Interviewer: The site on this bacterial cytoplasmic protein combines hydrophobic side chains on strands with charged ones on loops and a helix. How does a nanobody cover the first while finding partners for the second?

The target is: MAEEQTPQTELKIDRSNLYREETFTDLKVGMIKRMTPVKSDGTVDKTRKSVFVGQTSLMTPGGPLPLQAVIQAKDLQQAIKKFPEAMKVAMDRLAEEAKKYQEQEQSRVAKPESRIIVPGR

The starting nanobody, numbered sequentially rather than by an antibody scheme, is: QVQLVETGGGLVQAGGSLRLSCATSGFIYHLYMVGWYRQAPGKERELVASIIPEVNENYADSVKGRFTISRDNAKNTISLEMNSLKPDDTAVYYCNIRHILDRGKDNWGQGTQVTVSS

The two are predicted to dock like this:
Amino acid sequence: MAEEQTPQTELKIDRSNLYREETFTDLKVGMIKRMTPVKSDGTVDKTRKSVFVGQTSLMTPGGPLPLQAVIQAKDLQQAIKKFPEAMKVAMDRLAEEAKKYQEQEQSRVAKPESRIIVPGR
Amino acid sequence: QVQLVETGGGLVQAGGSLRLSCATSGFIYHLYMVGWYRQAPGKERELVASIIPEVNENYADSVKGRFTISRDNAKNTISLEMNSLKPDDTAVYYCNIRHILDRGKDNWGQGTQVTVSS
């Protein structure tokens, strides 16, 4: 068993994964976060690549549904250009994950010789 | 909350190889950074290798060229292939998953001991 780390360890900043975050939004479509890797002294860590994440919300009858994806981009201008494609990829992944979950539920509960539909579902 | 279980540790001679595996209890989402850390006695836990999917792999200088991190989303596993092992690699190795947008939501395994004898 690893030596139990106290609450102090839980609050310790991971110097190996330090980023400067910037958020860019048009107040309409969504936002792009640019996460610039930095060293512990705050200077840019050129051995790591910046991470761009796009985020939007889909309005559904149940409320806003967040949609997020990493955007493979070298700078903000490219991230803006790729934002629509990145959001489409995120939507497709969400749909695929939902399909996989549905298939697992049918495999777990469905009986081989009959399919029983639960009323009022 | 994803639960993590490391396997593959053990005793190995210097120059040898080990493959660590980390089984996760759920899907490894594409927004997770996945990684391996290690902690030797008397030292702070340090990053060994990490992946941010579709961005890059990152390695500590001390393991570059010898270690390879990978993930298998179909099997919900994260692996660390360790070659050319040195006594200085002796440590407890932990896998870690964190969401790159949600702070304070680290998931850590219990760790697996790697001991490299000369």
């Amino acid at each position: 068993m690893a030596e139990e780390q106290t609450p102090q360890t839980e609050l310790k900043i991971d110097r190996s994964n330090l980023y400067r975050e910037e958020t860019f939004t048009d107040l309409k479509v969504g936002m792009i976060k640019r996460m610039t890797p930095v060293k512990s002294d705050g200077t840019v860590d050129k051995t790591r690549k910046s991470v761009f994440v796009g985020q939007t919300s889909l309005m559904t009858p149940g409320g806003p549904l967040p949609l997020q994806a990493v955007i493979q981009a070298k700078d903000l201008q490219q991230a803006i250009k790729k934002f629509p494609e990145a959001m489409k990829v995120a939507m497709d992944r969400l749909a695929e994950e939902a399909k996989k979950y549905q298939e697992q539920e049918q495999s777990r509960v469905a009986k081989p010789e009959s399919r029983i539909i639960v009323p009022g579902r | 909350q994803v639960q993590l279980v490391e396997t593959g540790g053990g005793l190995v001679q210097a120059g040898g190889s080990l493959r660590l595996s980390c089984a996760t209890s759920g899907f490894i989402y594409h927004l997770y950074m996945v990684g391996w850390y290690r902690q030797a006695p008397g030292k702070e836990r340090e990053l060994v290798a990490s992946i941010i999917p579709e961005v890059n792999e990152n390695y500590a200088d001390s393991v570059k060229g010898r270690f390879t991190i990978s993930r298998d989303n179909a099997k919900n596993t994260i692996s660390l292939e360790m070659n050319s092992l040195k006594p200085d690699d002796t440590a407890v190795y932990y896998c870690n998953i964190r969401h790159i947008l949600d702070r304070g939501k680290d998931n850590w395994g219990q760790g697996t001991q790697v001991t490299v004898s000369s």

Designer: We can compare substitutions against the best design so far, the reference. The structures are models, so every effect on binding is computed, not measured.

Interviewer: Round one is I100Q with L101Y, in the binder's CDR3. Ile100 grazes the target's Met35, Val53 and Val70, while Leu101 rests on Val53 and Gln68. What happens to affinity?

Designer: The pair is predicted to reduce it. No reliable pose emerges, but a polar amide and a bulky phenol may suit this hydrophobic patch poorly.

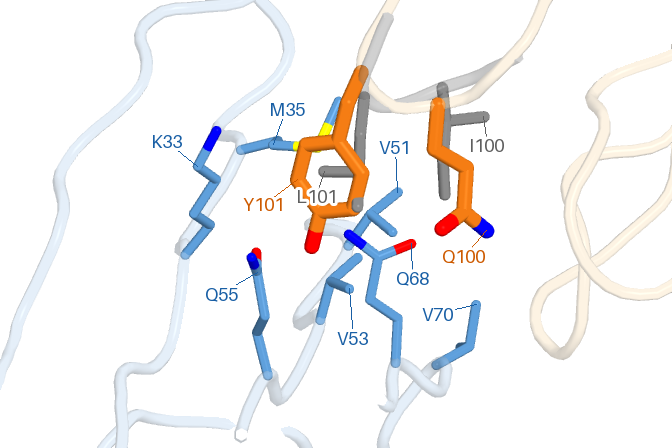
I100Q and L101Y overlaid on the earlier pose near target Val53 and Gln68, with old side chains gray, new ones orange and target residues blue. In every panel, a dashed line is a polar contact in that particular model; only those that persist from model to model count as bonds in the text.

Interviewer: How would I100V and L101K, facing that same patch, change the interaction?

Designer: They would weaken it, by prediction. The pose is again uncertain. Valine offers less surface, and burying lysine's charge is generally costly.

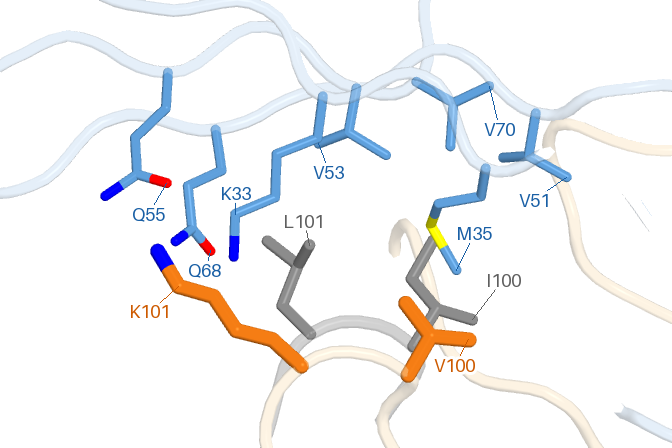
I100V and L101K overlaid on the earlier pose near target Val53 and Gln68.

Interviewer: Next come E54G and R103P. Glu54, in CDR2, contacts the target's Gln72 and pairs with Arg93. Arg103, in CDR3, pairs with the target's Glu21, near Lys33. Does binding go down?

Designer: Yes, predicted binding goes down. The model cannot place this variant confidently, though neither glycine nor proline can form those salt bridges.

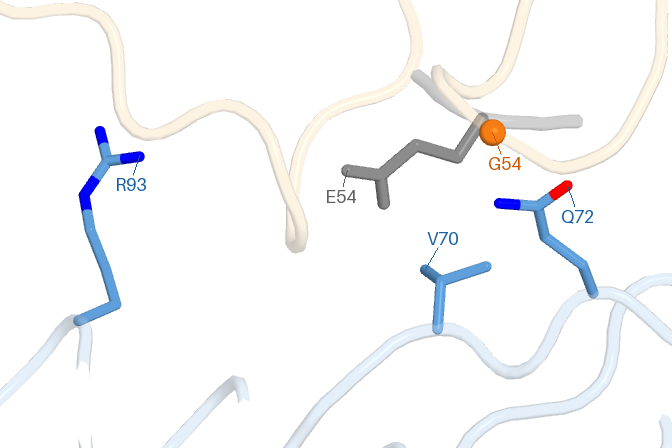
E54G with target Val70, Gln72 and Arg93.

Interviewer: Ile52, in CDR2, lies against the target's Val51, and Ile100 skims the hydrophobic patch. What do you anticipate from I52V with I100Y?

Designer: A predicted decline, without a dependable pose. Valine may lose contact or tyrosine may crowd the patch; the two can't be separated.

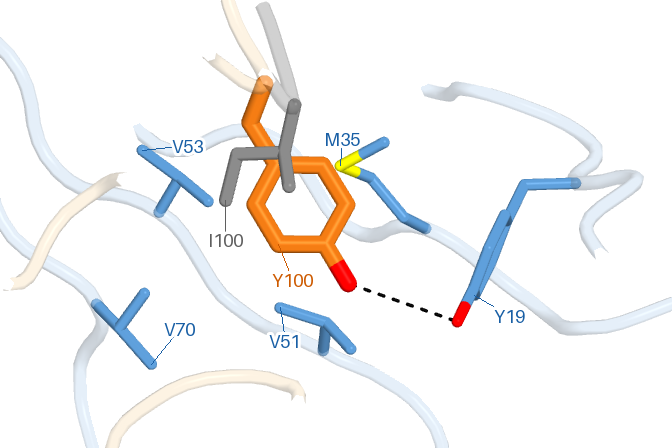
I100Y with target Met35, Val53 and Val70.

Interviewer: Do I100K and L101F, back beside the target's Val53, reduce binding?

Designer: Yes, they are expected to, and the pose is unresolved. Ile100 and Leu101 may fit particularly well, although neither is changed alone.

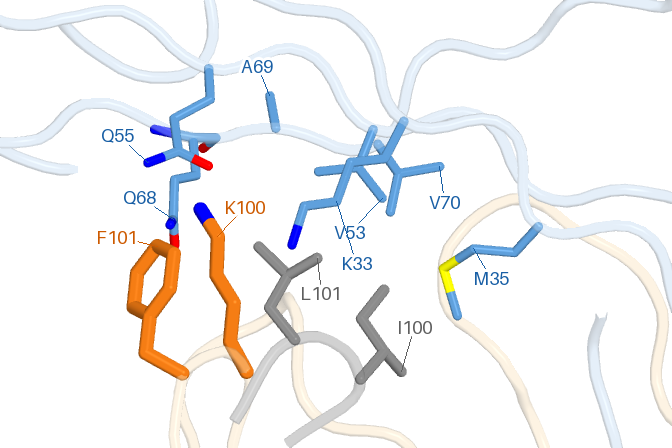
I100K and L101F overlaid on the earlier pose near target Met35, Val53 and Gln68.

Interviewer: Take F27M in CDR1 and S50N in CDR2. Phe27 has no consistent contact, and Ser50 just brushes the target's Asn17. Does this variant outperform the reference?

Designer: No, it is predicted to be on par. Met27 reaches the target's Glu97, and Asn50 still brushes Asn17. The binder's Leu101 gains contact with Gln55, while its Met33 loses packing on Asn17. These may cancel, and the starting design remains the reference.

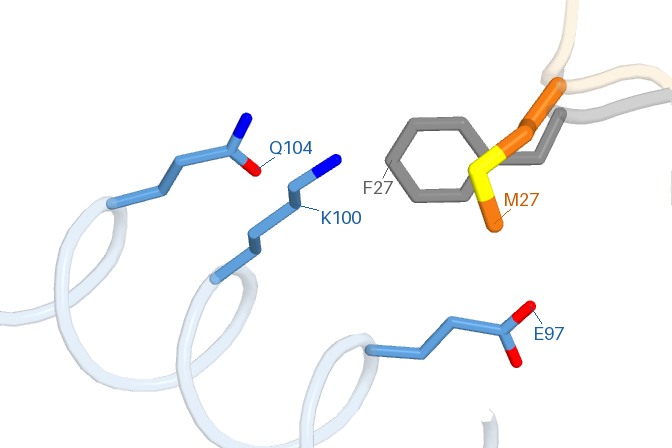
F27M with target Glu97, Lys100 and Gln104.

Interviewer: Round seven is E54D with N58D, in CDR2. Glu54 engages the target's Gln72 and Arg93, and Asn58 leans on Arg48. What does that do to affinity?

Designer: It raises predicted affinity greatly, giving a new reference. The pose shifts, and Asp54 keeps only a faint contact with Gln72. Asp58 packs against Arg48 and Lys49, forming a salt bridge to Lys49 and a hydrogen bond to its backbone. The binder's Glu57 and Leu47 add backbone hydrogen bonds to Lys49 and Ser16, respectively. An acid beside a basic loop is a plausible cause, but both substitutions share the result.

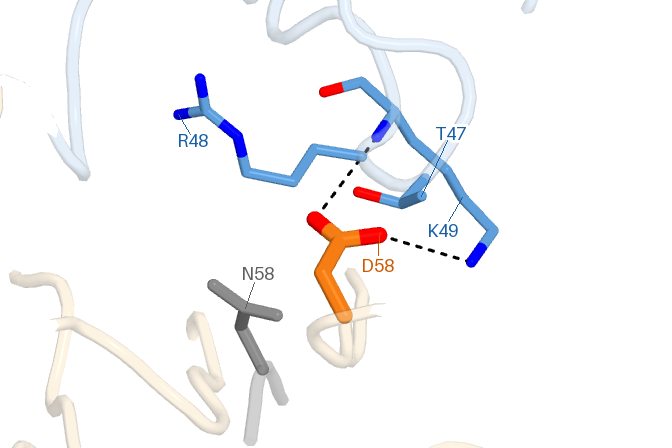
N58D with target Thr47, Arg48 and Lys49.

Interviewer: In this pose, CDR1's Met33 grazes the target's Asn17 and Tyr19. CDR2's Val55 sits on Val70, with a backbone hydrogen bond to Gln72. How would M33Q and V55A change things?

Designer: They would strengthen modelled binding, so both carry forward. Gln33 hydrogen-bonds to Asn17, which suits an amide partner. Ala55 makes only light contact, but the binder's Asp54 now reaches Val70 and pairs with Arg93, perhaps because its smaller neighbor lets the loop settle.

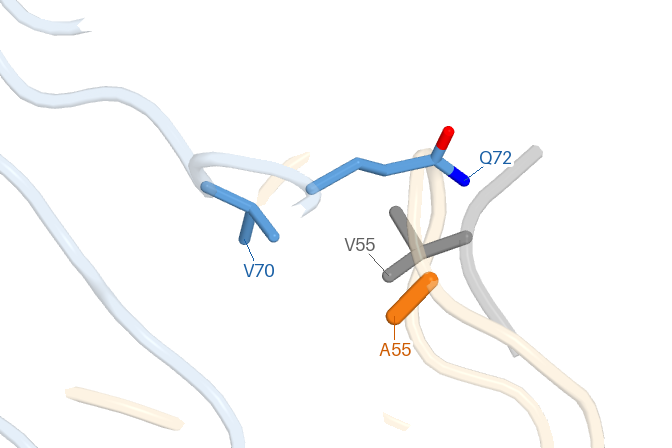
V55A with target Val70 and Gln72.

Interviewer: Pro53, in CDR2, hardly meets the target's Val70, and CDR3's Lys105 has no stable contact. After P53E and K105D, does binding fall?

Designer: No, it is predicted to rise, and this becomes the reference. Glu53 takes over from Asp54, lying against Val70 and pairing with Arg93, while the binder's Asn56 loses contact with Lys49. Glutamate's reach may suit that job. Asp105 has no steady partner, so contacts don't explain any contribution it makes.

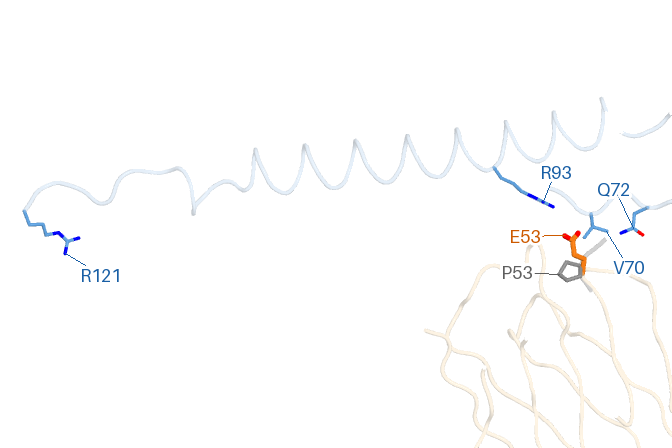
P53E with target Val70, Gln72 and Arg93.

Interviewer: What do you expect from R103P with D106T? Arg103 still pairs with the target's Glu21, while Asp106, also in CDR3, makes no lasting contact.

Designer: A large predicted decline. Neither new residue holds on to the target. Losing the Glu21 salt bridge is a likely cause, and proline may also distort the loop.

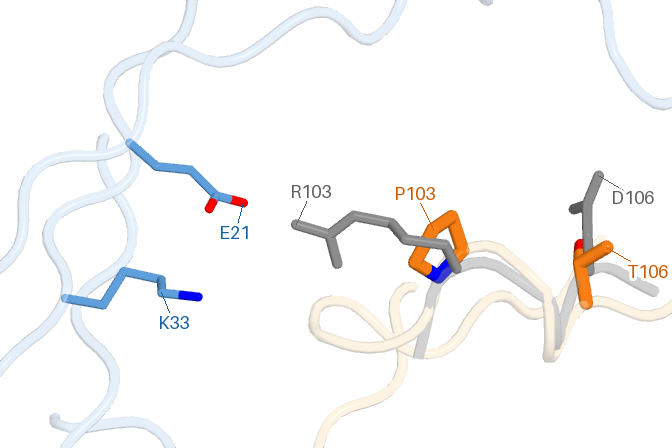
R103P and D106T with target Glu21 and Lys33.

Interviewer: Neither Asp54 nor Asp106 now contacts the target steadily. Does D54G with D106T reduce binding?

Designer: Yes, the prediction is weaker. Gly54 brushes Val70 and Gln72, and Thr106 stays unengaged. The binder's Glu53 loses its Val70 packing, and Glu57 its bond to Lys49. Glycine may loosen CDR2, so a residue could matter without touching the target.

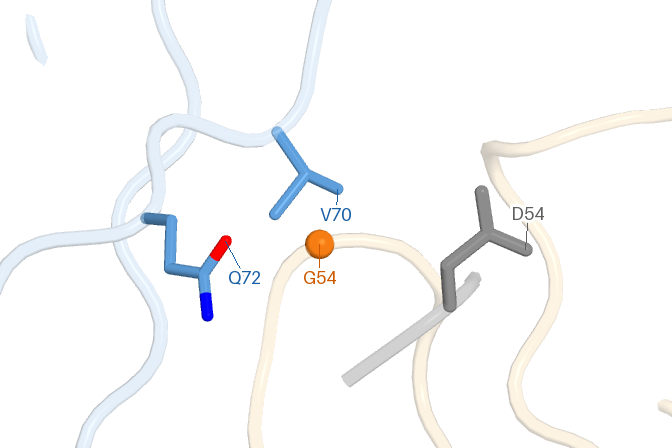
D54G with target Val70 and Gln72, the old binder overlaid on the new pose.

Interviewer: CDR1's Leu31 covers the target's Gln68 and Ala69, and Leu101 covers Val53 and Gln68. Does L31F with L101I beat the reference?

Designer: No, it underperforms badly in the prediction. Both new residues keep the same partners, so the contacts don't explain it. Shape may matter, since phenylalanine is larger and isoleucine branches closer to the backbone.

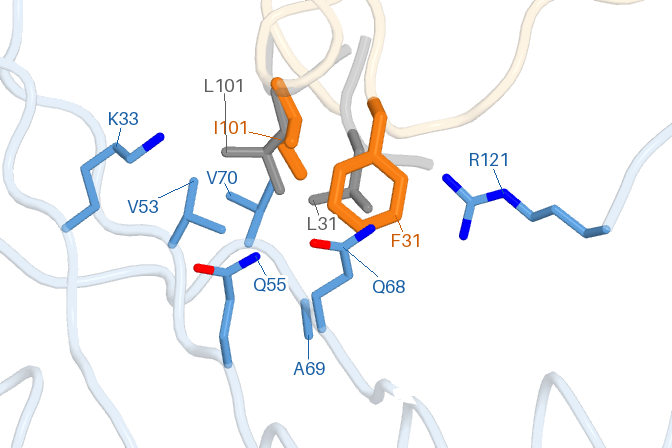
L31F and L101I with target Val53, Gln68 and Ala69.

Interviewer: Gln33 hydrogen-bonds to the target's Asn17, and Glu57 bonds through its backbone to Lys49. What do Q33D and E57Y do to affinity?

Designer: They sharply reduce predicted affinity, leaving no trustworthy pose. Aspartate is shorter than glutamine and lacks its donor group, while tyrosine removes an acid near a basic loop. Either could contribute.

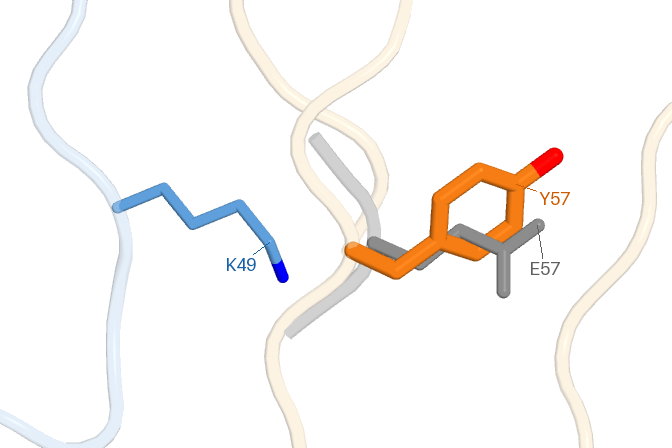
E57Y overlaid on the earlier pose beside target Lys49.

Interviewer: How would E57P with R98D change the interaction? Glu57 has that Lys49 bond, and CDR3's Arg98 forms a salt bridge with the target's Asp14.

Designer: They would weaken it greatly in the model. Pro57 keeps the backbone bond, but Asp98 loses Asp14, and the binder's Arg103 loses Glu21. Its Asp102 pairs with the target's Arg121, apparently without compensating. The charge reversal probably unsettles CDR3, though proline may contribute.

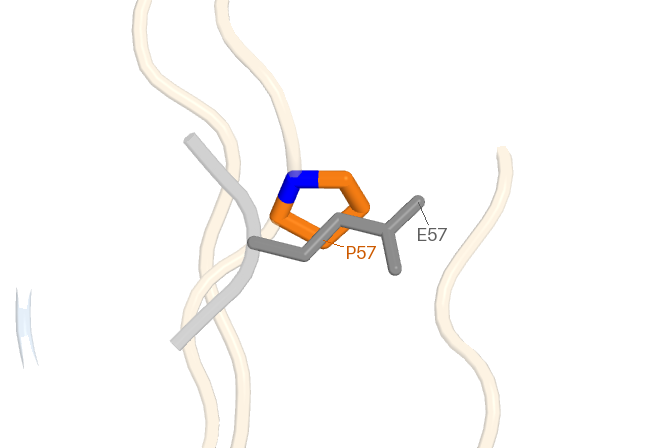
E57P, with no target residue near enough to be drawn.

Interviewer: With Q33Y and R98H replacing the partners of the target's Asn17 and Asp14, does binding go down?

Designer: Yes, steeply, by prediction. Tyr33 still hydrogen-bonds to Asn17 and packs against it, but His98 merely grazes that residue. The pose shifts, and the framework's Tyr37 and Leu47 lose packing on Asp14 and Ser16. Histidine is shorter and mostly neutral, so the missing salt bridge is again a suspect.

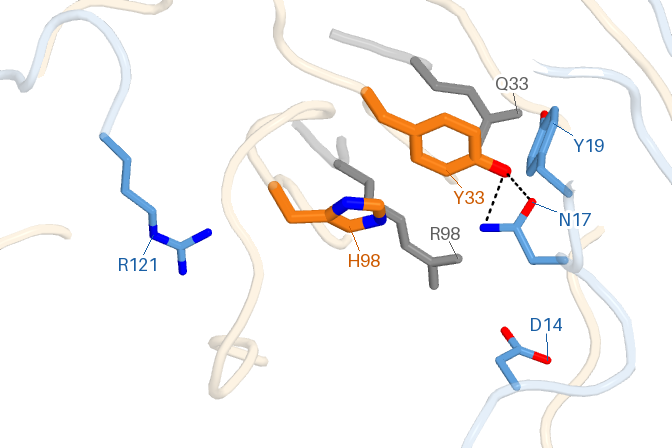
Q33Y and R98H with target Asp14, Asn17 and Tyr19.

Interviewer: Ile52 rests on the target's Val51, and Glu57 bonds to Lys49. What would you anticipate from I52L with E57D?

Designer: A decline in predicted binding. Leu52 touches both Val51 and Val70, Asp57 keeps the backbone bond, and the binder's Gln33 adds a hydrogen bond to Tyr19. The contacts don't account for the loss.

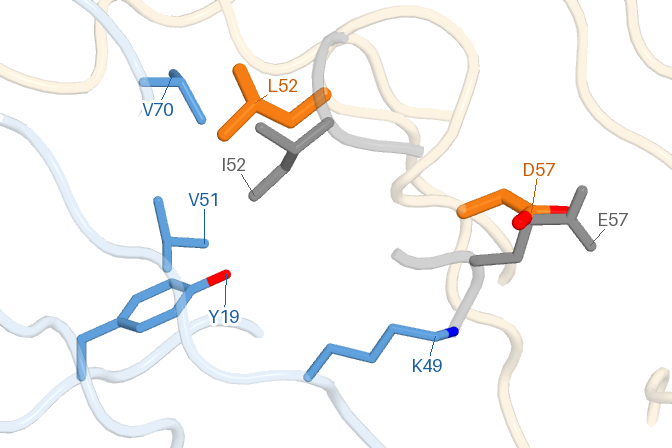
I52L and E57D with target Lys49, Val51 and Val70.

Interviewer: Which design comes out best overall?

Designer: The one from round nine, carrying M33Q, P53E, E54D, V55A, N58D and K105D. Its interface is modelled confidently, and it is predicted to bind far better than the start.

Its sequence is: QVQLVETGGGLVQAGGSLRLSCATSGFIYHLYQVGWYRQAPGKERELVASIIEDANEDYADSVKGRFTISRDNAKNTISLEMNSLKPDDTAVYYCNIRHILDRGDDNWGQGTQVTVSS

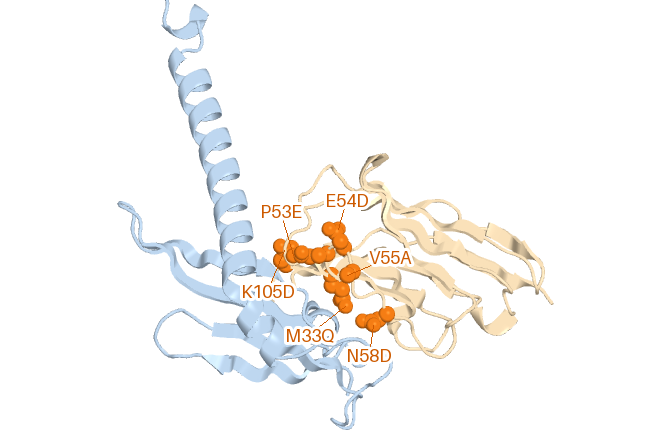
The final complex, target pale blue and binder pale orange, with side chains that differ from the start as orange spheres.

Interviewer: So what does this target want from a binder?

Designer: With the caveat that every substitution comes paired, the predictions favor matching charges around an aliphatic center. That means binder acids at 58 and 53 for the target's Lys49 and Arg93, and arginines at 98 and 103 for its Asp14 and Glu21. They favor the binder's Leu31, Ile52, Ile100 and Leu101 over the strands, Gln33 facing the target's Asn17, and Asp54, Ala55 and Glu57 in CDR2. The binder's His30 also meets Arg93, while framework Tyr37, Glu44 and Leu47 hold the target's loop from Lys12 to Asn17.

They disfavor losing either arginine, putting glycine at 54, or placing charged or aromatic side chains at 100 and 101. Even conservative swaps among the leucines and isoleucines appear only in variants predicted to bind less well.